Engineer: The target is ribosome-binding factor A from Hyphomonas neptunium: MARRQTPPGLPSQRQLRAGEIVRHALAEIISREDFRDPDLSNVIVTVGEVRCSPDLKHANIFVTPLGDDSEEGRKRLADALTRAKGFLRTRLGREIELKFTPELHFIADSSYDEATAIDRLLNDPRVRRDVESEG

The starting minibinder is: SEEIIRLAALYYFLKEYKETGDAELILKEAEKARPDYSPKIAKNIRQLQVLIRRGDNFDLKALYAQVKKRLAKALAKAAQ

Folding the sequences together gives this model.
């Protein structure tokens, strides 16, 4: 019986490796595919983090459209990928060497809103003075 | 068209990154170009800055392929 303890909220090395395998393969599949769905063919897809479940049977795939960071645009992309998930899972299964091909759960990634806030901080005159003063 | 200009700007920055691996060049070009770009282009450049700072190089290669394909399609459509 395994008595391994992983800190709450932190994935195992196995989950991290599986997530990276899925992310690489899925980004390549999406980049090659000529989708018929206009919500996929008319958008540039950013595949960010992929979080696998502990049993590796499920993968949460965080996506955002490059250039369209509206909530509607992010949701539209996630919904379009969800409509294509059976096709994408089949292609993924051919590309990866995992024991199971995980079920795909596409989730709108809101991390770019945070990046905009960080960019404002880096360009804030008060922040720039602090960095330059070394004090 | 503005879409072709946007895709061309993205293509240029992603191509330079793919060819040089020089993230600092892309960040410098993005900083220099901000006053001259439309709000939509400026937003795309900020998103590229985020991706570069995260170090997700595979995403950038996939983005390059997508942008290249979209630009080729837009140019072919405009030629009709």

All structures and binding effects here are computed predictions, not measurements.

The first mutant changes binder arginine 34 to histidine, arginine 46 to lysine and phenylalanine 58 to histidine. What happens?

Analyst: Arg34 has no stable contact, Arg46 grazes target Asp119, and loop residue Phe58 rests on target Arg23, His24, Ala27 and Glu28. Predicted binding is about unchanged, so the start remains the baseline. In a shifted pose, His58 hydrogen-bonds to the target's His24 backbone, perhaps offsetting lost packing.

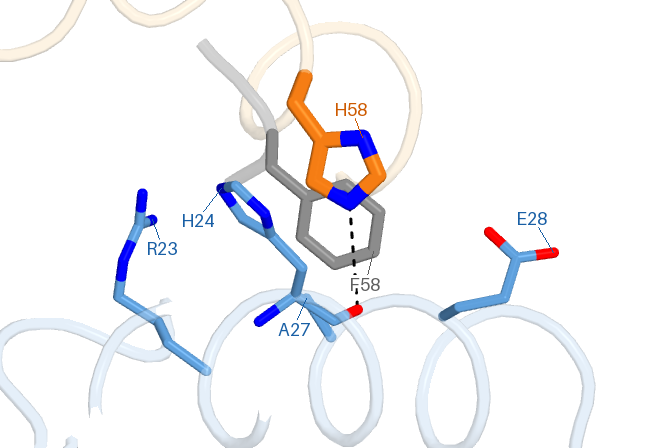
Phenylalanine 58 (gray) to histidine (orange), with target Arg23, His24, Ala27 and Glu28 in blue. The close-ups each come from a single predicted structure, whose polar contacts are dashed; only those that persist from model to model count as bonds in the text.

Engineer: Binder loop residue Asp59 brushes target Arg23 and Ala27. What about aspartate 59 to tyrosine?

Analyst: It scores slightly below the baseline. The model cannot place this mutant reliably, so the cause is unclear.

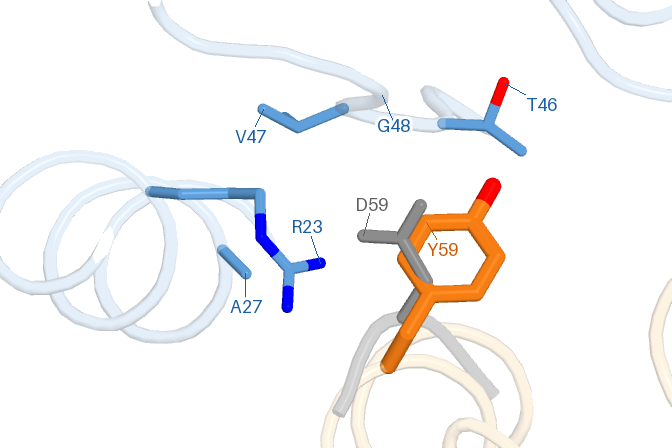
Aspartate 59 to tyrosine, near target Arg23 and Ala27.

Engineer: In binder helix 3, Gln47 touches target Leu66 and Tyr112 and hydrogen-bonds to the Gly67 backbone. And glutamine 47 to tryptophan?

Analyst: It scores level with the baseline and is dropped. The pose shifts, and tryptophan covers target Leu66 through Asp69 and hydrogen-bonds to Tyr112, possibly compensating for the lost Gly67 bond.

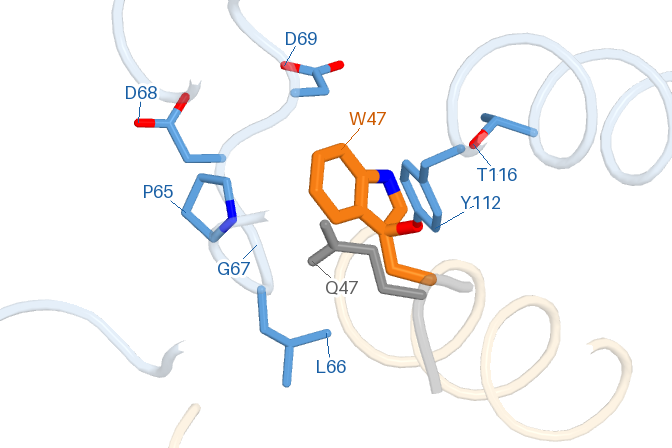
Glutamine 47 to tryptophan, with target Leu66, Gly67 and Tyr112.

Engineer: What about glutamine 66 to leucine with lysine 69 to histidine, in binder helix 4?

Analyst: Gln66 hydrogen-bonds to the target's Val45 backbone, while Lys69 bonds to its Ser31 and Glu33 backbones and pairs with Asp34. Together the swaps are predicted to weaken binding. No reliable pose emerges; losing polar contacts may matter, but neither swap is isolated here.

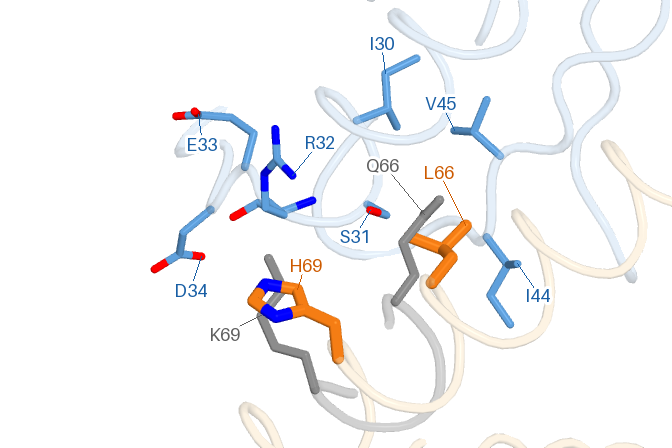
Glutamine 66 to leucine and lysine 69 to histidine, with target Ser31, Asp34 and Val45.

Engineer: On the same helix, Leu63 touches target Leu66. How does leucine 63 to isoleucine fare?

Analyst: Predicted binding is slightly stronger, making this the baseline. Ile63 meets target Thr46, and binder Lys73 gains a salt bridge to target Asp34. Branching nearer the backbone may fit the target strand better.

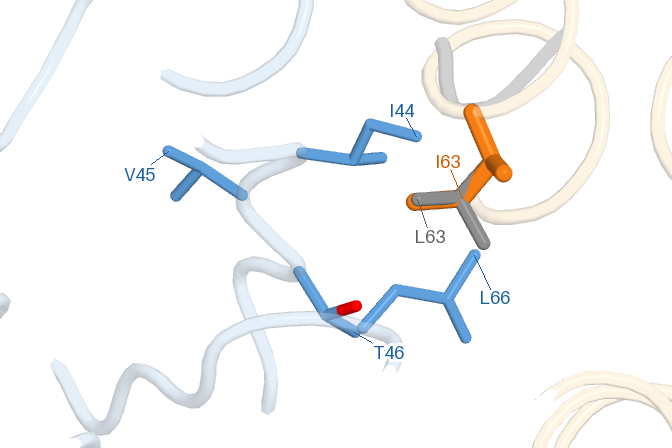
Leucine 63 to isoleucine, with target Thr46 and Leu66.

Engineer: And binder glutamine 47 to leucine with phenylalanine 58 to asparagine?

Analyst: Gln47 bonds to the target's Gly67 backbone, and Phe58 lies against its His24 and Ala27. This mutant is less likely to bind, by the model. The pose shifts, Leu47 touches target Gly67 without that bond, and Asn58 bonds to target His24 but leaves Ala27. Either loss could contribute.

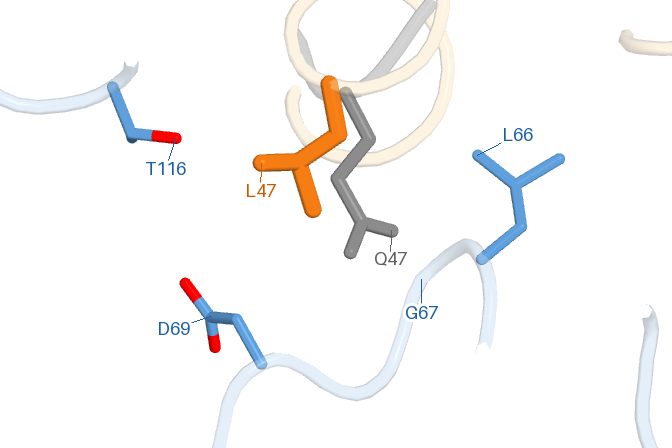
Glutamine 47 to leucine, with the old binder overlaid on the new pose near target Gly67, Asp69 and Thr116.

Engineer: What of binder arginine 54 to glutamine, aspartate 56 to asparagine and lysine 73 to serine?

Analyst: Arg54 skims target Gly48 and Ser111, Asp56 skims target Arg23, and Lys73 pairs with target Asp34. Predicted binding holds steady, and the baseline stays. Gln54 and Asn56 hydrogen-bond to target Glu114 and Arg23 respectively, perhaps balancing the lost salt bridge.

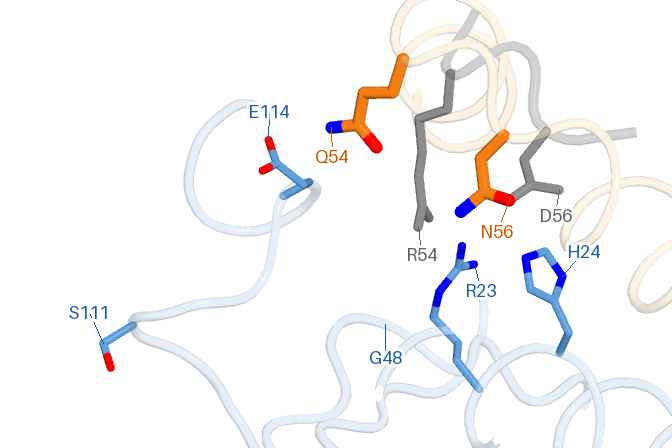
Arginine 54 to glutamine and aspartate 56 to asparagine, with target Arg23 and Glu114.

Engineer: How about binder asparagine 44 to threonine with lysine 69 to serine?

Analyst: Asn44, in helix 3, grazes target Leu66 and Gly67; Lys69 engages target Ser31 through Asp34. The mutant scores about the same and is set aside. Ser69 loses those contacts while Thr44 settles against the Leu66 loop, so the effects may cancel, or both be small.

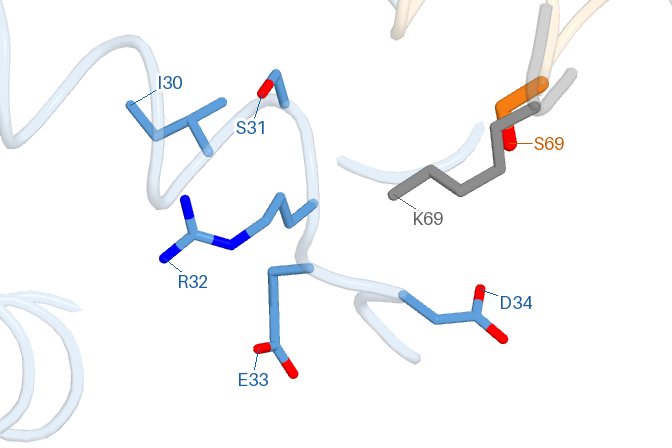
Lysine 69 to serine, with target Ser31 through Asp34.

Engineer: Binder Lys40 in helix 3 and Asn57 in the following loop lack stable target contacts. What about lysine 40 to glutamate with asparagine 57 to glutamine?

Analyst: The pair scores slightly above the baseline and replaces it. Glu40 stays unengaged, while Gln57 lightly reaches target Arg23 and Val47 through Glu49. Its extra length may help, though the swaps cannot be separated.

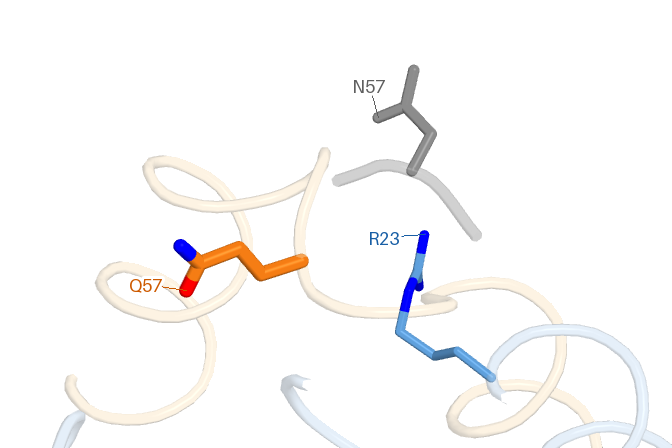
Asparagine 57 to glutamine, with the old binder overlaid on the new pose near target Arg23.

Engineer: And binder leucine 27 to alanine, alanine 30 to methionine and aspartate 56 to glycine?

Analyst: Leu27 and Ala30, in helix 2, lack lasting target contacts; Asp56 bonds through its backbone to target Arg23. The combination is predicted to strengthen binding and is carried forward. Ala27 and Met30 remain off the interface and Gly56 only brushes that arginine, so contacts don't explain the gain.

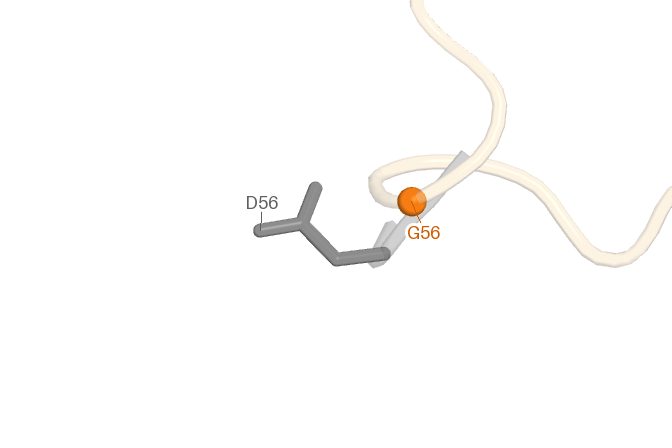
Aspartate 56 to glycine, with no target residue close enough to draw.

Engineer: In binder helix 4, Ala62 touches target Ala27 and Val67 touches target Ile44. What about alanine 62 to asparagine with valine 67 to leucine?

Analyst: Predicted binding is weaker. Both contacts persist and Asn62 adds a hydrogen bond to target Ser31, but binder Asp59 loses its bond to target His24. Larger side chains may disturb the fit.

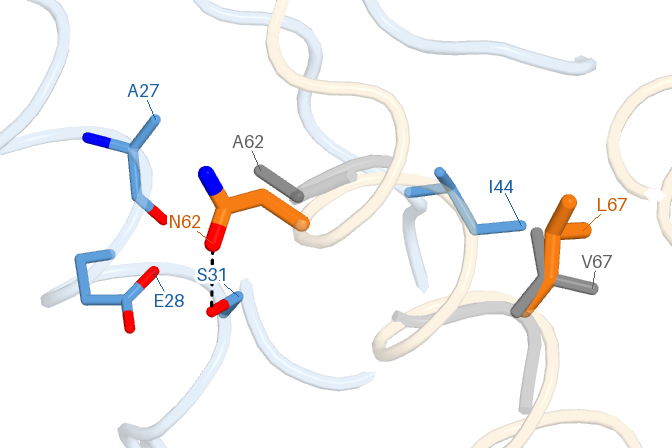
Alanine 62 to asparagine and valine 67 to leucine, with target Ala27, Ser31 and Ile44.

Engineer: Glu31, in binder helix 2, has no regular target partner. What does glutamate 31 to asparagine do?

Analyst: It scores below the baseline. Asn31 has no partner either, and scattered contact changes elsewhere offer no clear explanation.

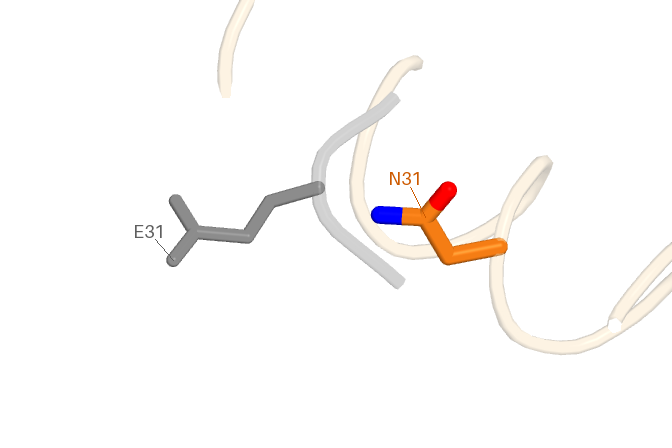
Glutamate 31 to asparagine, with the old binder overlaid on the new pose and no target residue nearby.

Engineer: Binder Leu51, in helix 3, touches target Tyr112, and Lys73 pairs with target Asp34. And leucine 51 to histidine with lysine 73 to arginine?

Analyst: Predicted binding hardly moves, so neither is kept. His51 meets target Thr46 instead, and Arg73 preserves the salt bridge, plausibly an even exchange.

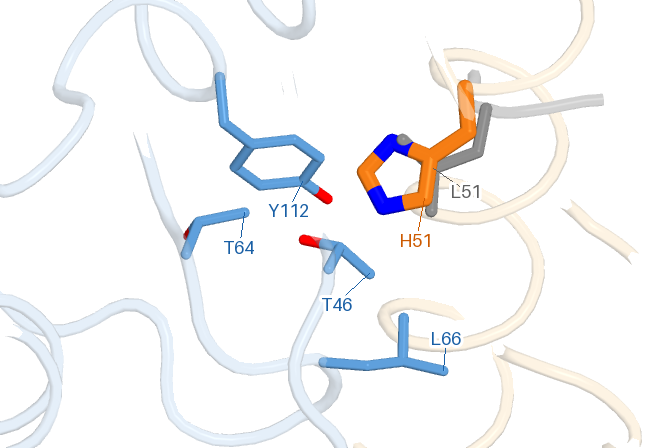
Leucine 51 to histidine, with target Thr46 and Tyr112.

Engineer: Binder Lys69 bonds to the target backbone from Ser31 to Glu33 and pairs with Asp34. What about lysine 69 to glutamine?

Analyst: It roughly ties with the baseline, which stays. In a shifted pose, Gln69 retains only the bond to target Arg32, suggesting this positive charge is dispensable.

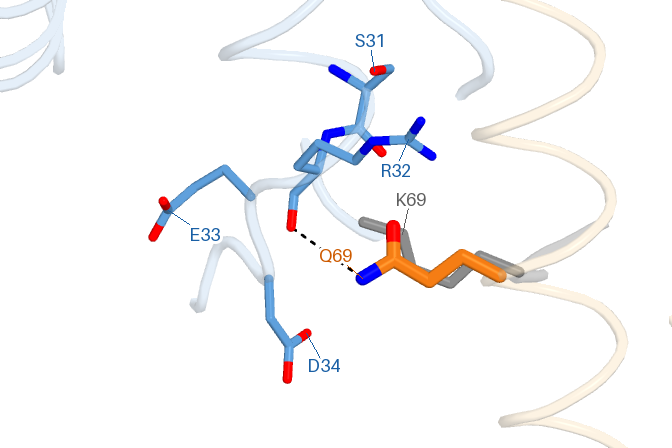
Lysine 69 to glutamine, with target Ser31 through Asp34.

Engineer: Binder Gln66 lies against target Ser31, Ile44 and Val45, bonding to the Val45 backbone. What about glutamine 66 to leucine alone?

Analyst: That swap is predicted to weaken binding. Leucine still touches target Ser31 and Ile44, but its side chain cannot hydrogen-bond. The strand's backbone probably needs a polar partner, which may also explain the earlier mutant containing this swap.

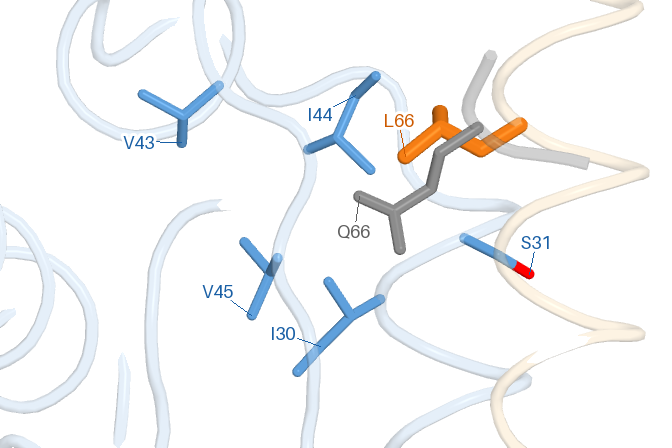
Glutamine 66 to leucine, with target Ser31, Ile44 and Val45.

Engineer: Arg70, in binder helix 4, lies along target Asn42 through Ile44, bonding to the Asn42 and Val43 backbones. And arginine 70 to tyrosine?

Analyst: This mutant is more likely to bind, by the model, and becomes the baseline. Tyr70 covers target Ser41 through Ile44 and hydrogen-bonds to the Leu40, Ser41 and Val43 backbones. Its rigid ring probably fits this loop while positioning the hydroxyl for bonding.

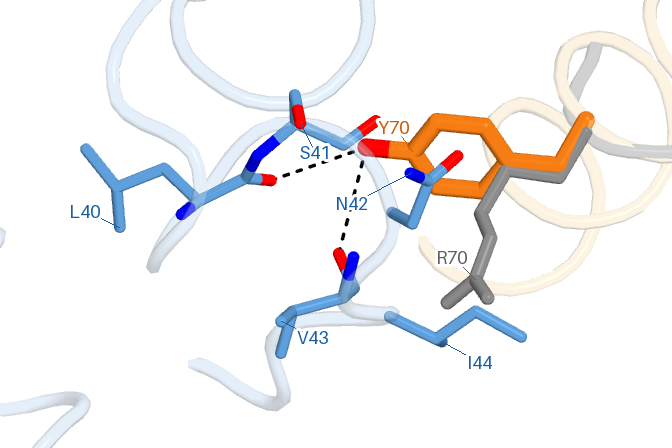
Arginine 70 to tyrosine, with target Leu40 through Ile44.

Engineer: Which design is best overall?

Analyst: That one, which scores far above the start, with moderate confidence in its predicted interface. It carries Ala27, Met30, Glu40, Gly56, Gln57, Ile63 and Tyr70: SEEIIRLAALYYFLKEYKETGDAELIAKEMEKARPDYSPEIAKNIRQLQVLIRRGGQFDLKAIYAQVKKYLAKALAKAAQ

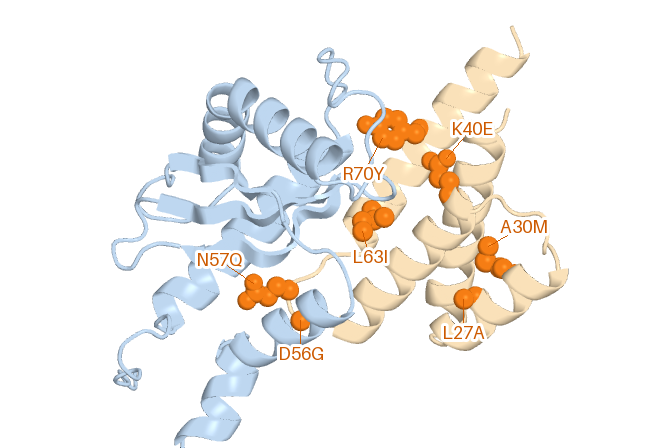
The final complex, with the target pale blue, the binder pale orange and changed side chains as orange spheres.

Engineer: What does this target want from a binder?

Analyst: The predictions favor a helix 4 that combines packing with hydrogen bonds to the target backbone: tyrosine at 70 for the target's Leu40 to Ile44 loop, glutamine at 66 for its Val45, and, slightly, isoleucine at 63. Binder position 47 meets target Leu66 and Tyr112 and accepts glutamine or tryptophan, both able to pack and hydrogen-bond. Positive charges at binder 69 and 73 appear optional, and the other retained swaps are supported only in groups.

On the binder, the predictions discourage leucine at 66, asparagine at 31 and, mildly, tyrosine at 59. They also disfavor enlarging 62 and 67 together, or combining leucine at 47 with asparagine at 58.